# Fitting a helical minibinder to an open sheet

An exposed beta sheet offers a binder little to wrap around. This site, on a DUF3168 domain-containing protein from Streptomyces, mixes glycines and alanines with larger nonpolar groups, polar side chains and charges of both signs. The problem for a 64-residue minibinder is to cover that surface without stranding polar groups away from water.

Target sequence: MSYTVDLLDGLARMLAAAGAGHYQPNGVYAGSETAITIAALPPAPDRCICLSAYPVADSPVLTDVTTGVQVRTRAGADPREADALDDQVLDVLHGAGPLLLGAVRVQLITRTAGAPIGADSSGRMERASTYHVRAHRAHPRLE

Starting binder: SEYTEAQLKRILARASRKFRAVIDKYGGRDPPRVYRAFDEYVEVYEFVQRRLARIYARDGRPPQ

Backbone model:
């Protein structure tokens, strides 16, 4: 299982366990649920927390890495709803660590930026935040 | 030079549309490009918000 897959799956499960939403990668979400998704915001339900990852800093000599995780929150037309979802994510992720997500040993998660990002084509308001995840990943030795 | 409230809101609206276009075109397909575009957007957002806050304080209006 890859580092990024373990990290995002683990963060999604953390958010679900804390009650921020439901994480059902192989299932269907009810219209009243808050969906936690990876990579893409689904057409439904309106309420969604979407996680994606990007590289920030890697040491080619060490297993220490900083991975960026962007969290997009969406709800209805009232921007305060997406803000509330973003605050729930903040409450769970910011300052978290040390912890273990699959094979990924997370030392600390911090929010580094956030802003409202306007409405989608259906008028649903969105917000985005970025988190830096400081972690250790195992690199198999190549011999 | 100083910006009016209306100018600041237009600057932010333009930056928001620009970032939204990057999401629509590259979201899921090029995460580093989306991330760089978001960093650029956040700089504009913070620039605008700091100046709006000064205008609201000067005018005796609550923060928005």
């Amino acid at each position: 299982m890859s580092y990024t897959v373990d990290l995002l799956d683990g963060l999604a499960r953390m958010l679900a366990a804390a009650g921020a939403g439901h994480y059902q990668p192989n299932g269907v979400y009810a219209g009243s649920e808050t969906a936690i998704t990876i990579a893409a915001l689904p057409p439904a339900p309106d309420r969604c927390i979407c996680l994606s990852a990007y590289p920030v800093a890697d040491s080619p000599v060490l297993t220490d890495v900083t991975t960026g995780v962007q969290v997009r929150t969406r709800a209805g037309a009232d921007p305060r709803e997406a803000d509330a979802l973003d605050d729930q994510v903040l409450d769970v992720l910011h300052g978290a660590g040390p912890l273990l997500l699959g094979a990924v040993r997370v030392q600390l998660i911090t929010r580094t930026a956030g802003a409202p990002i306007g409405a989608d084509s259906s008028g649903r308001m969105e917000r985005a935040s970025t988190y830096h995840v400081r972690a250790h990943r195992a690199h198999p030795r190549l011999e | 030079s100083e910006y009016t409230e209306a100018q600041l809101k237009r600057i932010l609206a333009r930056a928001s549309r620009k970032f939204r276009a990057v999401i629509d075109k590259y979201g899921g397909r090029d995460p580093p490009r989306v991330y760089r575009a978001f960093d650029e957007y956040v700089e504009v957002y913070e620039f605008v918000q700091r100046r709006l806050a000064r205008i609201y304080a000067r005018d005796g209006r609550p923060p928005q």

Nothing here has been tested at the bench: the structures and the effects on binding are all a model's predictions. Each candidate makes one mutation in the running best, initially the starting binder, and is compared with it.

## Around the target's E126 and G114

What does R20A do? The binder's R20, on helix 1, forms a salt bridge with target E126 and hydrogen bonds to the backbone of target I117 and G118, while lying near the like charge of target R72. By the model, this candidate is far less likely to bind. It has no dependable placement on the target, so its contacts are unknown. Losing the polar links probably costs more than relieving the repulsion saves.

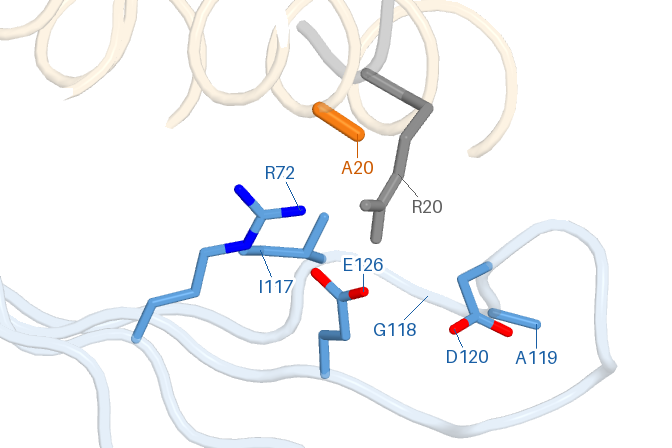
R20A near target R72, I117, G118 and E126, with the old side chain gray, the new one orange and target residues blue. Here and below, any dashes link polar atoms that lie close in one sampled model; the text follows the consensus of the predictions, so the two can differ.

How does R20M fare, with a long, neutral side chain replacing the arginine that reaches target E126? Predicted binding is again much less likely, and the binder's position is uncertain. Methionine cannot form the salt bridge or donate those hydrogen bonds, which suggests that length alone is insufficient.

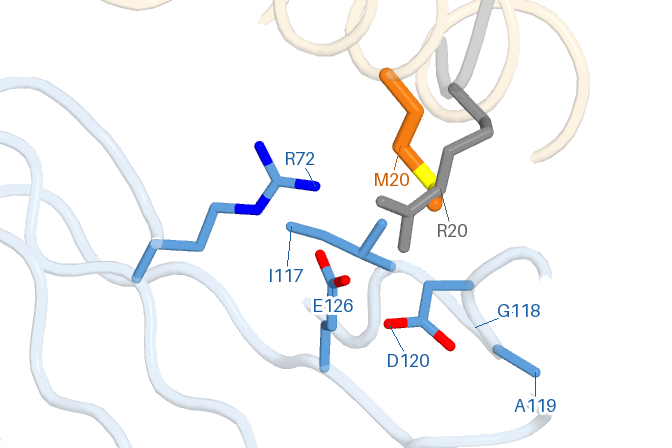
R20M beside target R72, E126 and the stretch from I117 to D120.

What follows from F38Y on helix 2? The binder's F38 lies against target G114, I117, A128 and T130. The model rates the candidate far less likely to bind and cannot place it with confidence. Tyrosine adds only a hydroxyl, which may find neither room nor a hydrogen-bond partner where the ring meets the sheet.

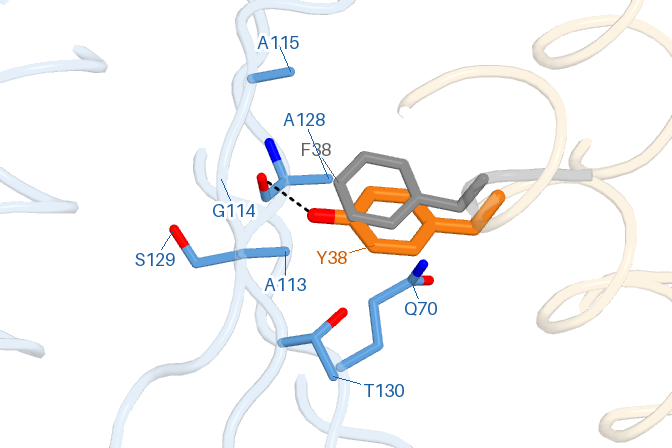
F38Y with target G114, A115, A128 and T130.

## Facing the target's R72, I117 and Y54

What happens with I23S, where the binder's helix 1 isoleucine rests against target R72? The modelled chance of binding is about the same, and the starting binder stays. Serine hydrogen bonds to target R72, while binder R20 loses its bond to target G118 and binder F38 leaves target T130. The gain and the losses may roughly cancel.

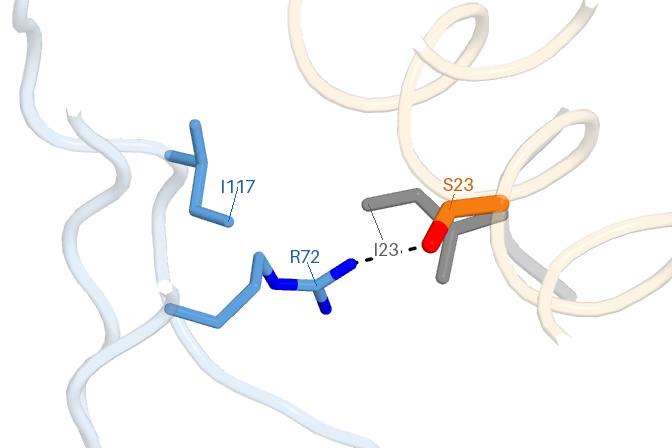
I23S next to target R72 and I117.

How does helix 1 respond to S16H? The binder's S16 only grazes target I117 and G118. With histidine, the design is less likely to bind, by the model. No reliable arrangement emerges, so one can only infer that a rigid, polar ring sits awkwardly beside this strand.

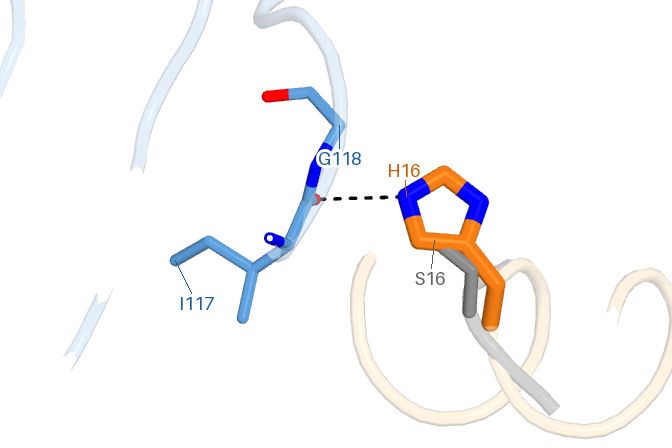
S16H beside target I117 and G118.

What is the effect of Y35H, on a helix 2 tyrosine that leans on target Y54 and T130? This candidate is far more likely to bind in the prediction and becomes the running best. H35 keeps the contact with target Y54 but not T130. Binder P31 and P32 now meet target S52 and P55, respectively. Meanwhile, binder R20 is no longer close to target R72, and binder V42 leaves target A113. The smaller ring may let the beginning of helix 2 settle nearer the sheet.

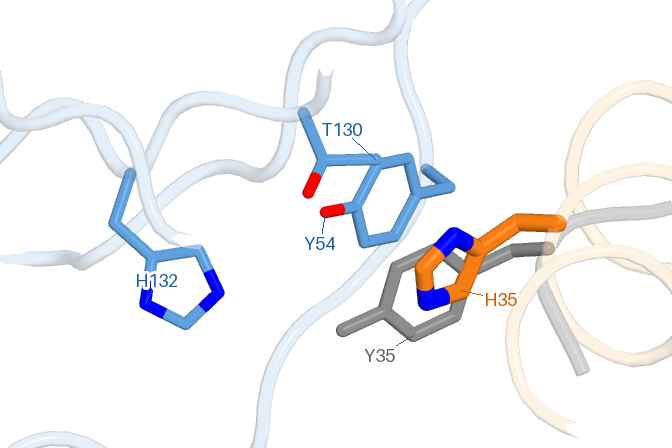
Y35H with target Y54, T130 and H132.

Does I23L change anything, now that the binder's I23 only brushes target R72 and I117? The model finds binding about equally likely, so isoleucine stays. Leucine makes fuller contact with target R72, apparently without net benefit.

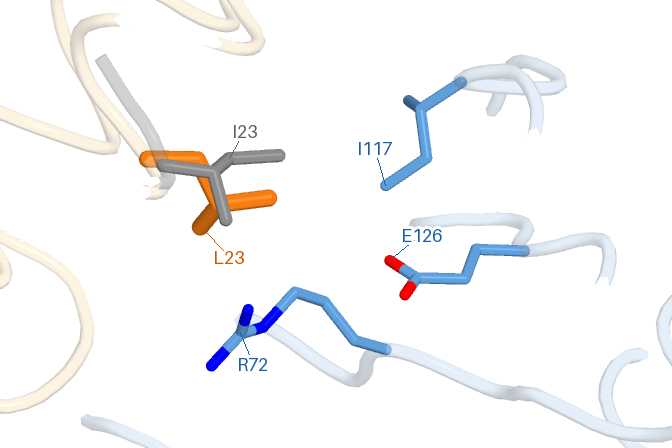
I23L near target R72, I117 and E126.

## From the target's S52 across to R72

What comes of P31M, near the beginning of helix 2, where the binder's proline touches target S52? Binding becomes more likely, by the model, and M31 joins H35 in the running best. Methionine extends across target S52, A53, Y54 and Q70. Binder I23 and R20 are again close to target R72, while binder R20 loses its hydrogen bond to target G118 and binder F38 loses contact with target I117. The wider coverage of a long, flexible side chain plausibly outweighs these losses.

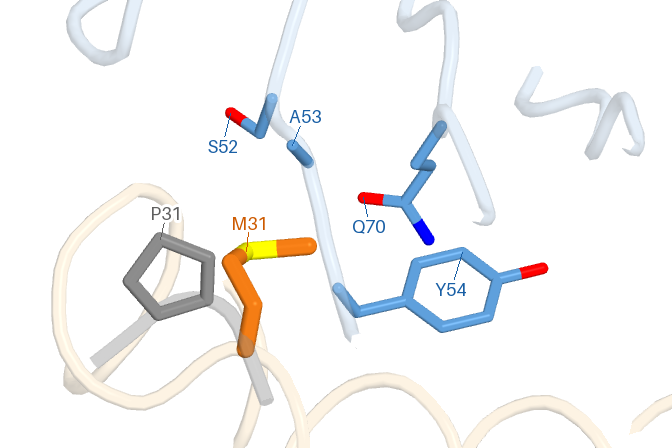
P31M with target S52, A53, Y54 and Q70.

What about M31I, replacing the methionine that spans target S52, A53, Y54 and Q70? The predicted likelihood of binding falls steeply. Isoleucine reaches only target S52, and binder P32 parts from target P55, although binder R20 and H35 gain hydrogen bonds to target G118 and Y54, respectively. Since proline and isoleucine both fall short, reach seems to matter here beyond nonpolar character.

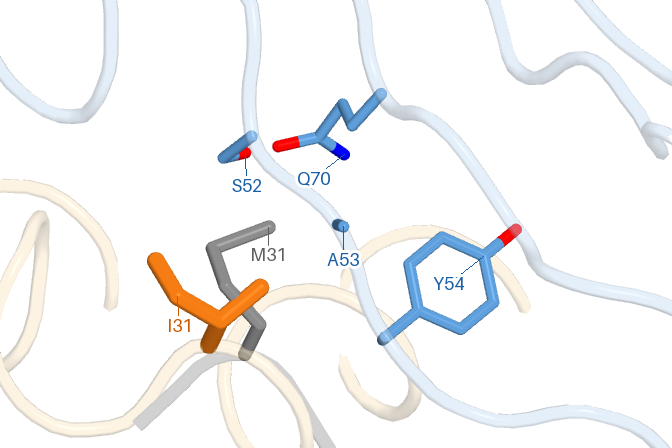
M31I facing target S52, A53, Y54 and Q70.

How does I23L fare with M31 present and the binder's I23 resting on target R72? This time the model judges it less likely to bind. Leucine still meets target R72, and binder Y41 gains contact with target P116, so the contacts do not explain the drop. The same mutation can evidently behave differently in different backgrounds.

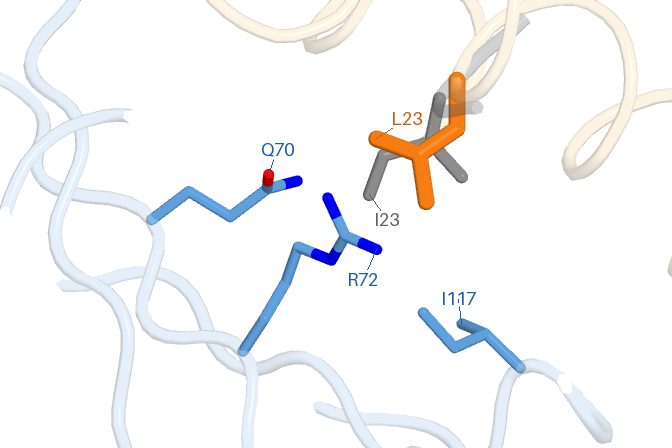
I23L beside target Q70, R72 and I117.

## Along the target strand from T130 to E126

What does F38S do to a binder whose F38 now covers target G114, A115, A128 and T130? It leaves the design far less likely to bind, according to the model, with no trustworthy bound position. Small target side chains leave space for a broad ring, and serine probably cannot fill it.

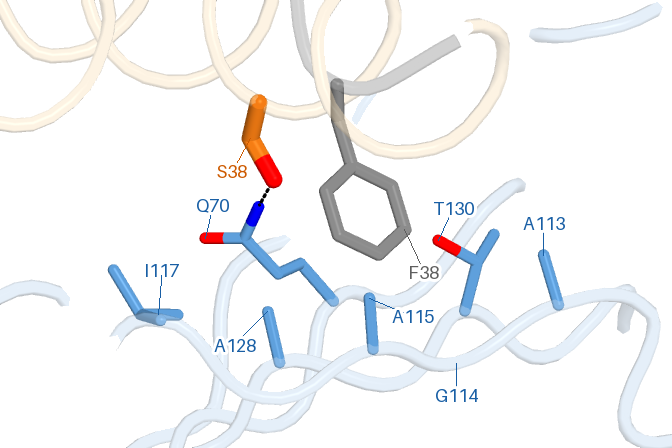
F38S with target G114, A115, A128 and T130.

And F38E, which puts a carboxylate in place of the ring on that same patch? Here too, computed binding is much less likely and the placement is unresolved. Burying a charge without a partner is costly, which may compound the loss of the ring. Together, the mutations at this position point to a need for closely fitted nonpolar bulk.

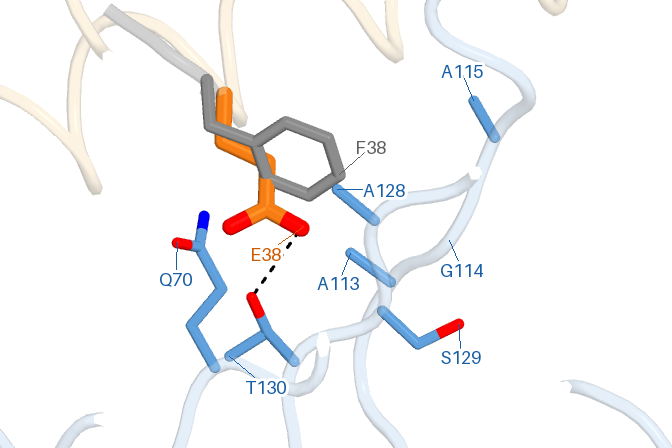
F38E near target G114, A115, A128 and T130.

What is the result of R20L? In the running best, binder R20 pairs with target E126 and sits near target R72, without its earlier backbone hydrogen bonds. The candidate is far less likely to bind, by the model, which settles on no convincing complex. Like alanine and methionine, leucine cannot pair with the glutamate, so the salt bridge is the likely common loss.

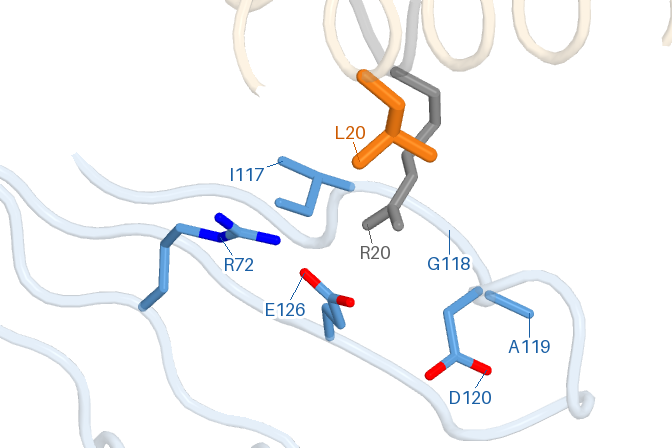
R20L with target R72, I117, G118 and E126.

## Beside the target's A39, I117 and Q70

How does the loop between the binder's helices take G28V? Its glycine makes only faint contact with target A39 and S52. The model makes binding less likely. Yet valine rests on target A39, binder S16 and H35 gain hydrogen bonds to the target's I117 backbone and Y54, respectively, and binder Y41 meets target I117. These gains do not account for the outcome; perhaps the loop needs glycine's backbone freedom.

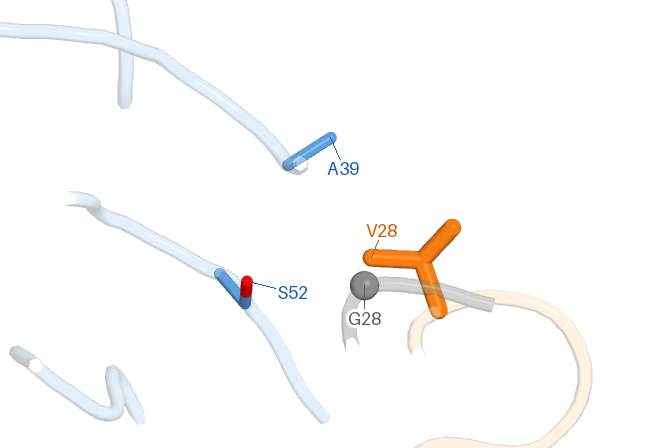
G28V next to target A39 and S52.

What happens with S16L, at the binder serine that skims target I117 and G118? This candidate is predicted to be more likely to bind and becomes the running best. Leucine lies against target I117. Its aliphatic side chain probably matches that isoleucine better than small serine or polar histidine does.

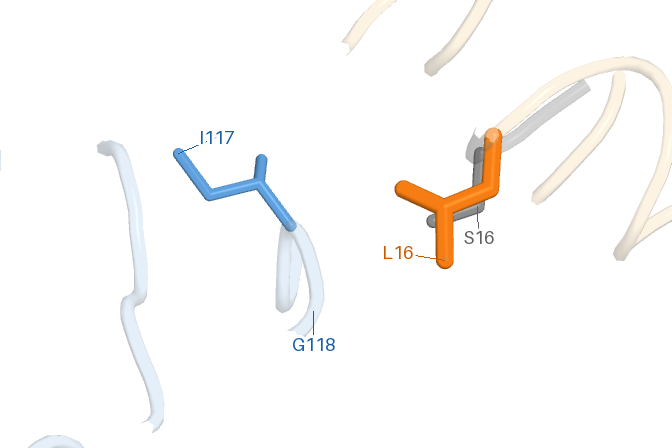
S16L beside target I117 and G118.

What does V34L bring to helix 2, where the binder's valine scarcely reaches target Q70? By the model, binding is far less likely. Leucine's contact with target Q70 remains marginal, while binder F38 and Y41 both gain contact with target I117. The contacts offer no clear cause, though the larger side chain might disturb the binder's own packing.

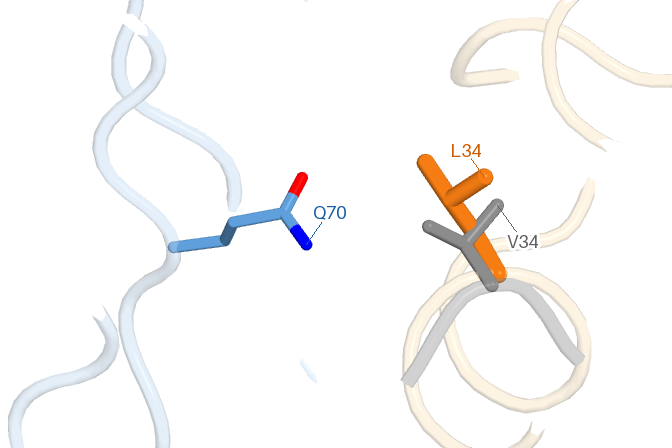
V34L near target Q70.

## The interface as a whole

The best design overall carries S16L, P31M and Y35H, and the model finds it far more likely to bind than the starting binder.

Final binder: SEYTEAQLKRILARALRKFRAVIDKYGGRDMPRVHRAFDEYVEVYEFVQRRLARIYARDGRPPQ

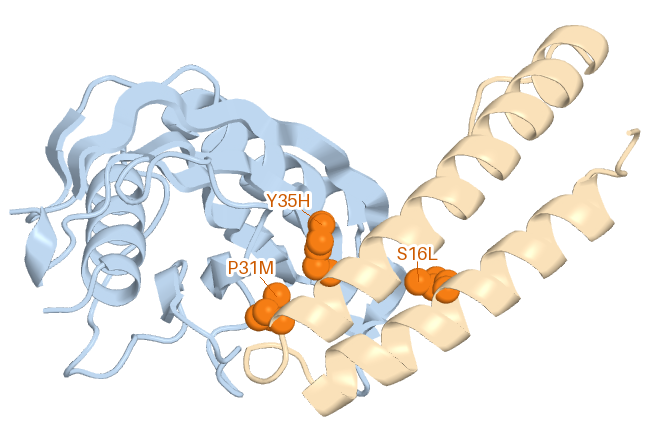
The final complex, with the target pale blue, the binder pale orange and the side chains changed by S16L, P31M and Y35H as orange spheres.

In this confidently predicted interface, binder F19 also rests on target I117, binder D24 forms a salt bridge with target R72, and binder P32 meets target P55. Binder Y41 and Y45 cover target A115, with the former hydrogen bonding to the backbone of target P116 and the latter lying against that proline. These binder positions are not varied, so their preferences remain open.

The predictions favor two anchors on the binder: arginine at 20 to pair with target E126, and phenylalanine at 38 to cover the small residues around target G114 and A128. Around them, they favor a long, flexible methionine at 31, a compact histidine at 35 against target Y54, and an aliphatic leucine at 16 against target I117. Binder position 23 is more forgiving, though isoleucine is preferred to leucine once M31 is present. The predictions argue against nonpolar replacements at 20, polar or charged groups at 38, a shorter, branched side chain at 31 and histidine at 16. They also favor leaving binder G28 and V34 alone, since the larger residues tried there add contacts yet make modelled binding less likely.